# Changing a minibinder against a SET domain-containing protein

The target is a SET domain-containing protein from Alphaproteobacteria.

Target sequence: MPKHPFRIGRATTGLGLFATEEIPKGVRVFEYTGKIITNEEADAMPGKPRYLYDLNKTHTLDGSPRSNVGRYANHSCAPNGIIYVYGGRIWVKSLRKILPGEEITYDYGNSYFDAFIGKENCLCPKCTARRAKAKKGA

Starting binder sequence: QKEEEFIKYFESTGQGKHYKKMIKSFSKKDRKILIKRKQKWLKFYRKEMKKNGDEKGVYMNAIVMLLFIIKEAKKP

The predicted pose of the binder on its target:
């Protein structure tokens, strides 16, 4: 039996992570896994901060390995999941009930561009609805 | 100022909450180390943004995150 209430599947922009059963609000859905490296090693790496997560005063999680299912969870500015760090591990926890077939998403931390500059091009349902509402007010 | 608005937004994200919680547990010495690390990256991203522009907001996203971390680490 699968250990996970989710599967990798096809999203509009490529691969995504999808619920295969109902996921209650407030549960740890999946772990964001990777290599634990020193902060010095992380600071020496060129140019890919979106897979690097500071864990503590000495170490950083490098989520770049392909075995990390968190790489397949897509960004949303109105996500149903949230990064949750506990016990030196990184999880995505559900923000609300997630229904079977629903894409599991979280905010990548690219929030300046996605929330304020890039929302005009964001294809998530809430940004699309927000733009439709703003057009009516114009 | 728009930077302050974006810093406040980042605080509400999972990463922002993580950094706030993590930094709260740091000693003053560890906060100073974190500040120095993030100031180095802040300088780098500001230089890169000035040199290359920032049409996709990649550098400004990094700058906002770094400013939030530094602000949190400087709190009493």
């Amino acid at each position: 039996m699968p250990k996970h209430p989710f599967r990798i599947g096809r999203a509009t922009t490529g691969l995504g992570l999808f619920a295969t059963e109902e996921i209650p609000k407030g549960v740890r859905v999946f772990e964001y896994t990777g290599k634990i490296i020193t902060n010095e090693e992380a600071d020496a790496m060129p140019g890919k901060p979106r897979y690097l997560y500071d864990l503590n005063k000495t170490h950083t999680l490098d989520g770049s390995p392909r075995s990390n299912v968190g790489r397949y969870a897509n960004h949303s500015c109105a996500p149903n999941g949230i990064i949750y760090v506990y016990g030196g591990r990184i999880w995505v926890k559900s923000l609300r009930k997630i229904l079977p077939g629903e894409e599991i998403t979280y905010d990548y931390g690219n929030s300046y561009f996605d929330a304020f500059i890039g929302k005009e091009n964001c294809l998530c349902p809430k940004c699309t609805a927000r733009r439709a509402k703003a057009k009516k007010g114009a | 100022q728009k930077e302050e608005e974006f810093i406040k937004y980042f605080e509400s994200t999972g990463q922002g909450k993580h950094y706030k919680k993590m930094i709260k547990s740091f000693s003053k010495k560890d906060r100073k180390i974190l500040i120095k690390r993030k100031q180095k990256w802040l300088k780098f991203y500001r230089k890169e943004m000035k040199k290359n522009g920032d049409e996709k907001g990649v550098y400004m996203n990094a700058i906002v995150m770094l400013l939030f971390i530094i602000k949190e680490a400087k709190k009493p």

All structures and outcomes here come from computational prediction, and real binding may differ.

## Design 1: Asp30Pro

What happens when proline replaces Asp30 in the binder's third helix?

Prediction: The change is predicted to be neutral. Asp30 forms a salt bridge with target Lys57, whereas proline simply rests against that lysine. Nearby, binder Met22 gains contact with target Leu55, which may help compensate. The starting design remains the current lead.

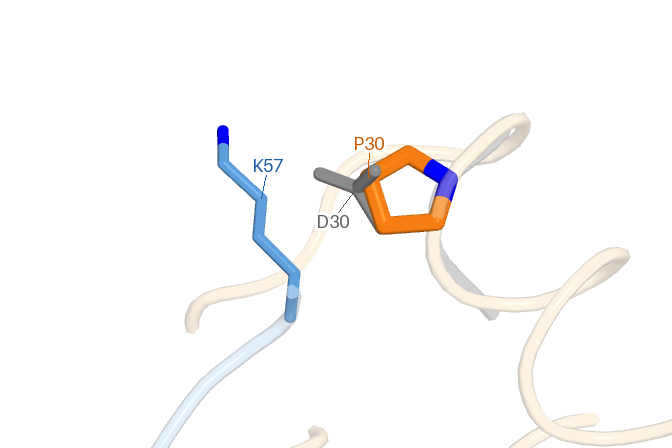
Asp30Pro beside target Lys57, with the old side chain gray, the new one orange and target residues blue. The close-ups each come from a single predicted structure, whose polar contacts are dashed; the text goes by what most predictions agree on, which may be fewer bonds.

## Design 2: Tyr19Phe

Can Tyr19, in the binder's second helix, do without its hydroxyl?

Prediction: This design is predicted to bind worse and is set aside. Tyr19 lies against target Asp54 and hydrogen-bonds to it. A wholly nonpolar ring may be a poor neighbor for that carboxylate, though the variant cannot be placed reliably enough to tell.

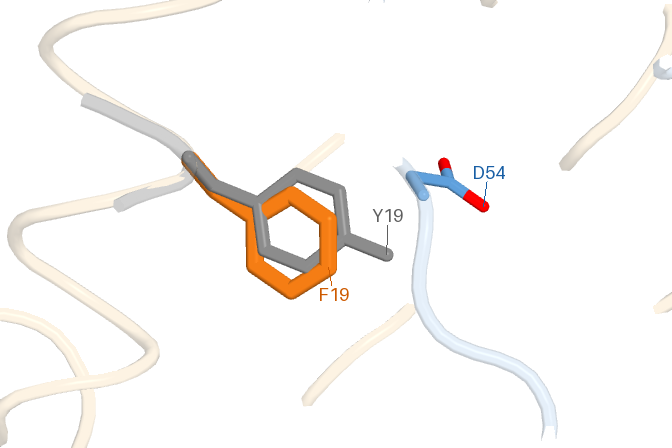
Tyr19Phe near target Asp54.

## Design 3: Gln15Arg

How does arginine fare in place of Gln15, also in the binder's second helix?

Prediction: It is predicted to be tolerated, with no gain, so the current lead stays. Glutamine hydrogen-bonds to target Tyr53 and the Tyr108 backbone. In a shifted pose, arginine still leans on Tyr53 but bonds to the Leu52 backbone, apparently an even trade.

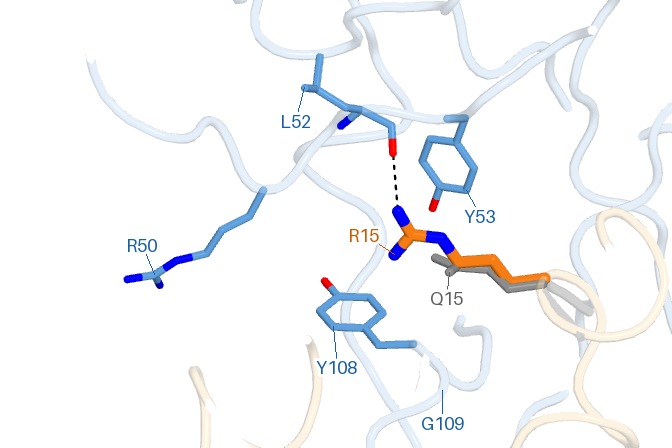
Gln15Arg with target Leu52, Tyr53 and Tyr108.

## Design 4: Phe26Ser/Arg37Glu

What follows from changing both Phe26, in a binder loop, and Arg37, in the third helix?

Prediction: The pair is predicted to be severely damaging and is dropped. Phe26 covers target Asn56 and Lys57, while Arg37 forms salt bridges with target Asp43 and Asp54. Serine offers little packing surface, and glutamate could repel the aspartates. No dependable pose emerges, and either change could be responsible.

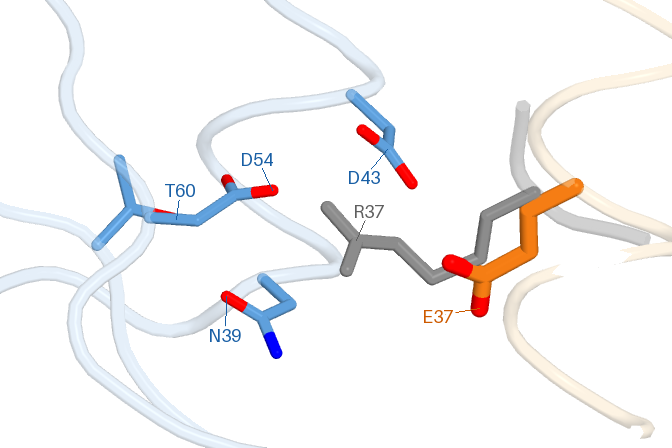
Arg37Glu laid onto the earlier design's pose, with target Asn39, Asp43 and Asp54.

## Design 5: Phe6Leu/Tyr19Arg

What if the binder takes leucine at position 6, in its first helix, and arginine at position 19?

Prediction: Binding is predicted to be worse, leaving the current lead in place. Phe6 sits against target Tyr112, which leucine may cover less well. Arginine could pair with target Asp54 but may be too long for this site. With the pose uncertain, neither change can be singled out.

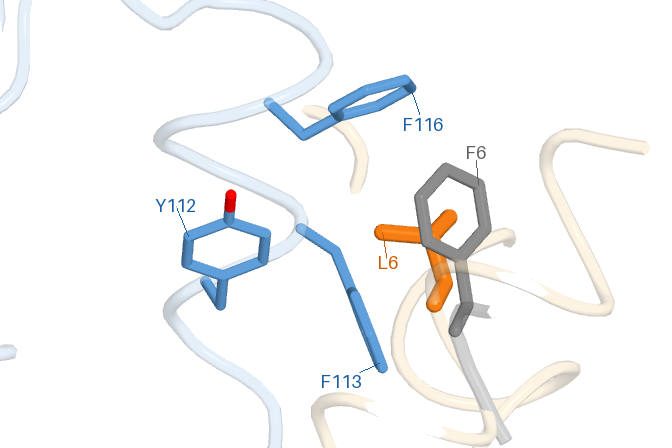
Phe6Leu among target Tyr112, Phe113 and Phe116.

## Design 6: Met22Thr

Can threonine stand in for Met22 in the binder's second helix?

Prediction: The change is predicted to be strongly deleterious and is not kept. Methionine stretches across target Asp54 and Asn56. Short, branched threonine probably lacks that reach and also suits helices less well, although there is no trustworthy pose to confirm either explanation.

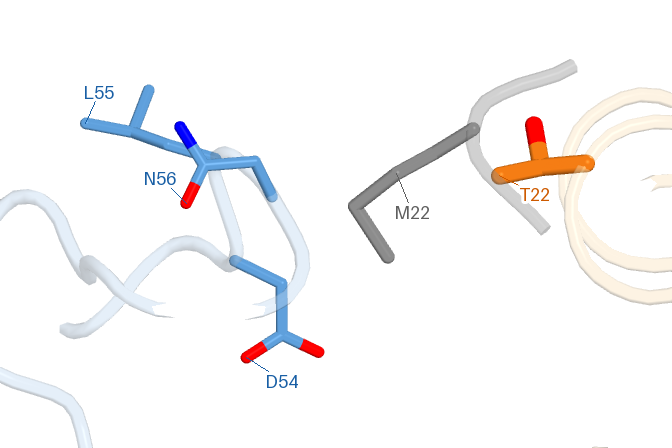
Met22Thr next to target Asp54, Leu55 and Asn56.

## Design 7: Tyr9Phe/Asp30Gln

How does the binder respond to phenylalanine at position 9, in its first helix, together with glutamine at position 30?

Prediction: The design is predicted to bind worse and is discarded. Phenylalanine cannot make Tyr9's hydrogen bond to target Asp107, and glutamine cannot make Asp30's salt bridge to target Lys57. Since proline is tolerated at 30, suspicion leans toward position 9, but the changes are not separated and the pose is unresolved.

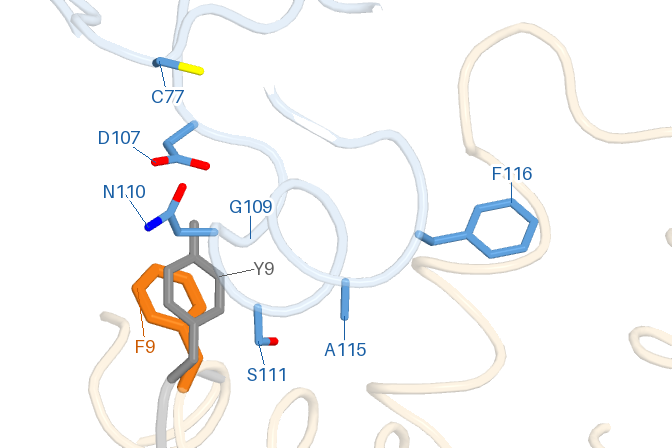
Tyr9Phe with target Asp107, Gly109 and Asn110.

## Design 8: Tyr9Arg

What does arginine do at binder position 9?

Prediction: Tyr9Arg is predicted to be advantageous, and this design becomes the current lead. The hydrogen bond to target Asp107 turns into a salt bridge, suggesting that a positive charge suits this spot. The pose also shifts: binder Phe6 moves from target Tyr112 to Ser111, and binder Tyr19 loses its hydrogen bond to target Asp54.

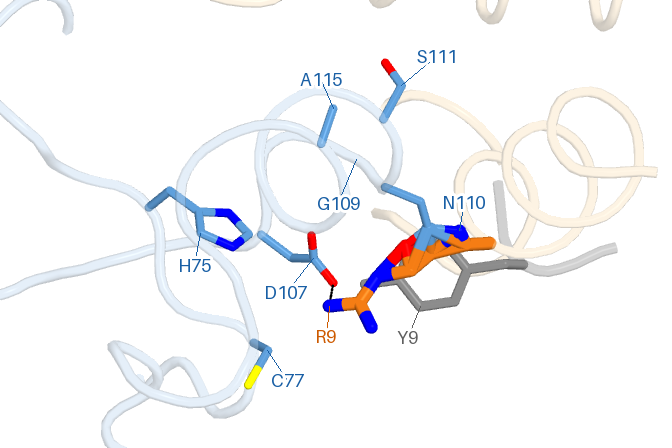
Tyr9Arg with target His75, Asp107 and Ser111.

## Design 9: Asp54Leu/Glu55Pro

Does it matter if the binder's own Asp54 and Glu55, in the loop before its fourth helix, become leucine and proline?

Prediction: Together they are predicted to be damaging, so neither is retained. These positions make no consistent target contact before or after, leaving the result without a direct explanation. Binder Gln15 loses contact with target Ile83 and the Asp107 backbone, perhaps because an altered loop disturbs how the binder sits.

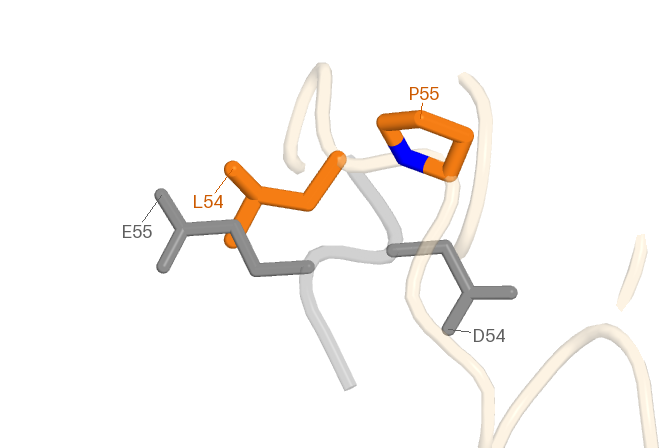
Asp54Leu/Glu55Pro with the old binder laid onto the new pose and no target residue close enough to draw.

## Design 10: Phe44Tyr

What comes of adding a hydroxyl to Phe44 in the binder's third helix?

Prediction: The effect is predicted to be neutral, and the current lead keeps phenylalanine. That ring only grazes target Gly47, while tyrosine settles against target Pro46. This contact seems too modest to matter by itself.

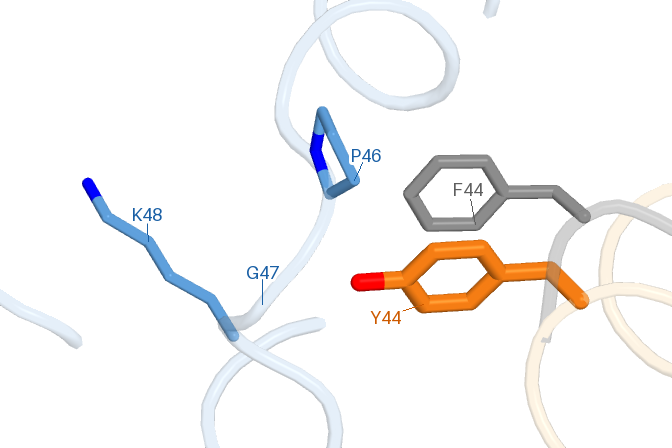
Phe44Tyr beside target Pro46, Gly47 and Lys48.

## Design 11: Trp41Lys

How does lysine compare with Trp41 in the binder's third helix?

Prediction: The lysine design is predicted to bind better and takes over as the current lead. Tryptophan contacts and hydrogen-bonds to target Asp43. Lysine instead bonds to the backbone of target Asp43 and Met45, where carbonyl oxygens plausibly suit its flexible, charged tip. Binder Tyr59 also gains packing with target Lys48 and Pro49, and binder Tyr19 recovers its bond to target Asp54.

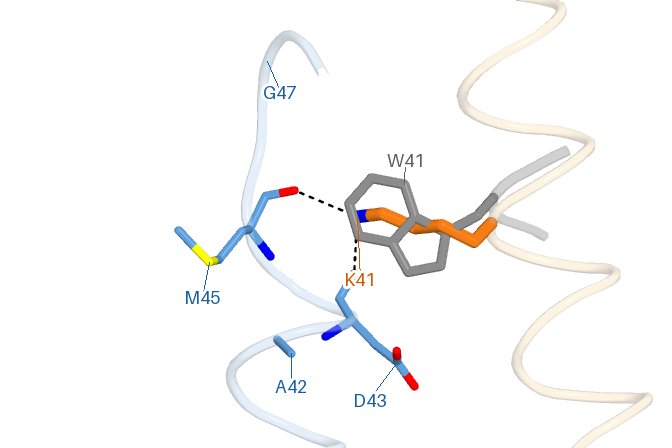
Trp41Lys with target Ala42, Asp43 and Met45.

## Design 12: Tyr19Trp

What about tryptophan at binder position 19?

Prediction: It is predicted to bind far worse and is rejected. Tryptophan still touches target Asp54 but gives up tyrosine's hydrogen bonds to that residue and its packing with target Tyr53. Binder Gln15 and Met22 lose contacts too, suggesting that the larger ring unsettles the second helix.

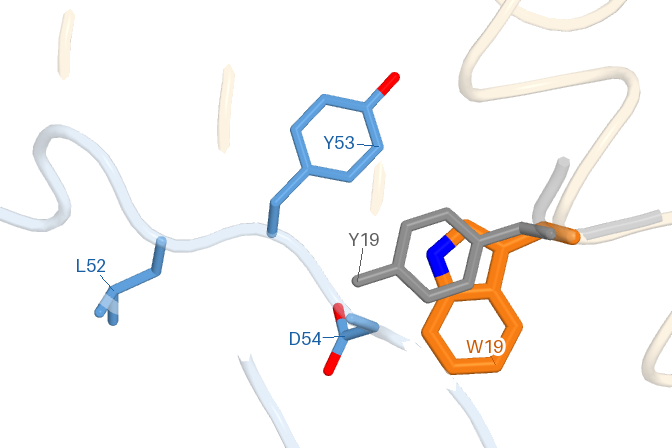
Tyr19Trp with target Leu52, Tyr53 and Asp54.

## Design 13: Phe44Tyr/Gly57Leu

What happens when Phe44Tyr is combined with leucine at position 57, in the binder's fourth helix?

Prediction: The combination is predicted to be beneficial, and both changes enter the current lead. Tyr44 keeps phenylalanine's packing on target Pro46 and adds a hydrogen bond to the Gly47 backbone. Where glycine hardly reaches target Tyr112, leucine nestles against Tyr112 and Phe116, a natural hydrophobic match. The neutral prediction for Phe44Tyr alone points toward leucine, but it comes from an earlier lead, so both may contribute.

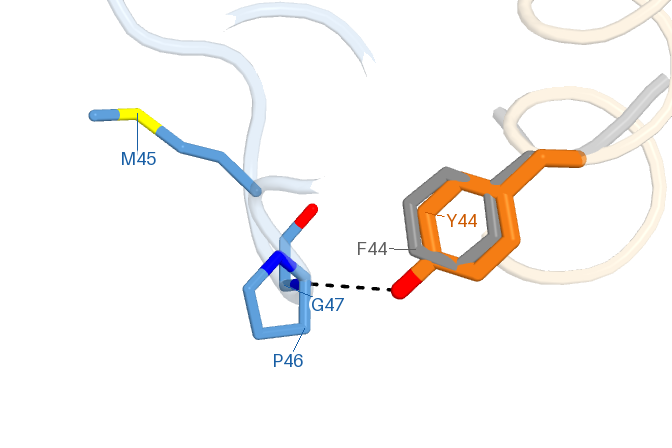
Phe44Tyr with target Met45, Pro46 and Gly47.

## Design 14: Arg37Glu/Glu55Asp

How does the binder fare with glutamate at position 37 and aspartate at loop position 55?

Prediction: This pair is predicted to be highly deleterious and is not adopted. Reversing Arg37's charge removes its means of pairing with target Asp43 and Asp54. Glu55 now forms a salt bridge with target Lys48, which shorter aspartate may struggle to reach. Charge reversal is the likelier cause, echoing design 4, but it is not tested alone and the binder's placement is uncertain.

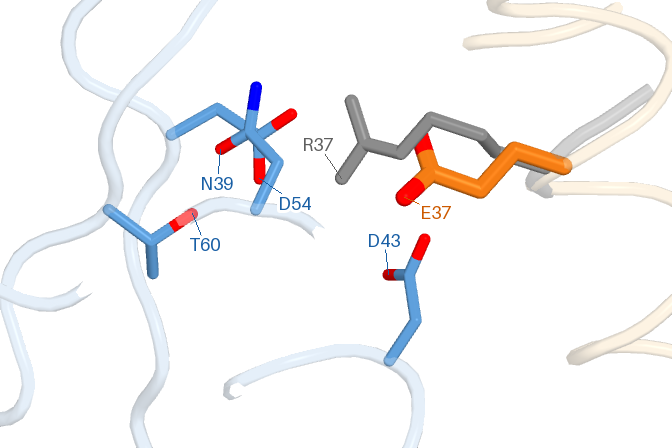
Arg37Glu laid onto the earlier design's pose, near target Asn39, Asp43 and Asp54.

## Design 15: Tyr19Asn

How does asparagine do at binder position 19?

Prediction: Asparagine is predicted to be advantageous, making this the current lead. It gives up tyrosine's hydrogen bonds and only brushes target Asp54, and binder Arg37 loses its salt bridge to that aspartate. Meanwhile, binder His18 gains a bond to the target's Leu55 backbone. The contacts do not fully explain the gain. Given the phenylalanine, arginine and tryptophan designs, a small polar residue may simply let the helix sit more comfortably.

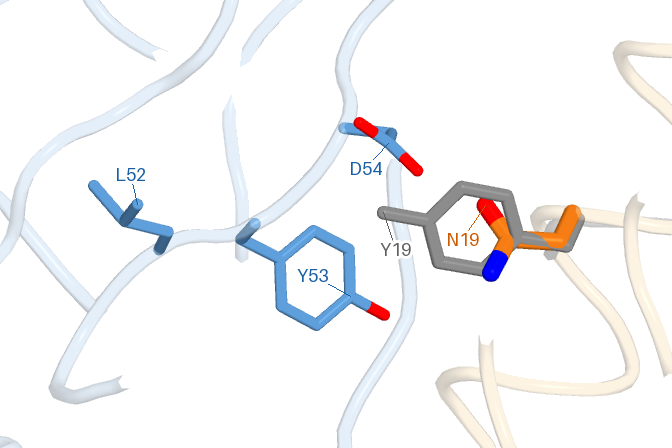
Tyr19Asn near target Leu52, Tyr53 and Asp54.

## Design 16: Lys17Phe

What is the effect of phenylalanine in place of Lys17, in the binder's second helix?

Prediction: Binding is predicted to be much worse, so the current lead stands. Lysine makes only glancing contact with target Ile82, and the variant has no reliable pose. So little contact does not explain the loss, though a rigid, nonpolar ring might fit poorly at the interface's edge.

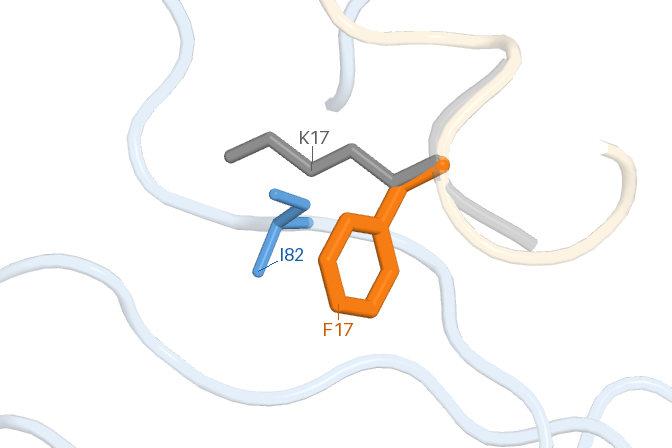
Lys17Phe laid onto the earlier design's pose, beside target Ile82.

## What this target wants from a binder

The best design overall is design 15, carrying Tyr9Arg/Tyr19Asn/Trp41Lys/Phe44Tyr/Gly57Leu. It is predicted to bind far better than the starting design, with a confidently modelled interface.

Final binder sequence: QKEEEFIKRFESTGQGKHNKKMIKSFSKKDRKILIKRKQKKLKYYRKEMKKNGDEKLVYMNAIVMLLFIIKEAKKP

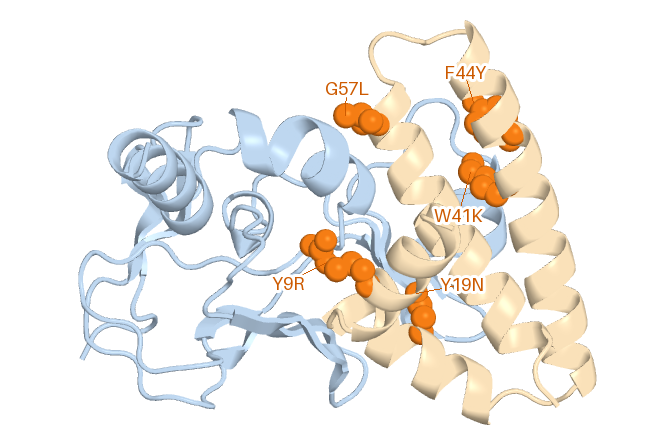
The final complex, with the target pale blue, the binder pale orange and side chains that differ from the start as orange spheres.

The predictions favor positive binder side chains facing the target's aspartates: Arg9 at Asp107 and Asp114, Arg37 at Asp43, and Lys38 at Asp54. They also favor hydrogen-bond donors toward the target's backbone, including His18 at Asp54 and Leu55, Lys41 at Asp43 and Met45, and Tyr44 at Gly47.

Nonpolar packing completes the modelled interface. Binder Phe6, Leu57, Met60 and Val64 gather around target Tyr112, while binder Tyr45, Val58 and Tyr59 meet target Pro49. Binder position 22 appears to need methionine's reach, and position 19 does best with small, polar asparagine. Positions 15 and 30 allow some variation.

The predictions argue against phenylalanine or tryptophan at binder position 19, phenylalanine at 17 and threonine at 22. Less certainly, since the evidence comes from paired changes, they discourage a negative charge at 37 and a leucine-proline pair at loop positions 54 and 55.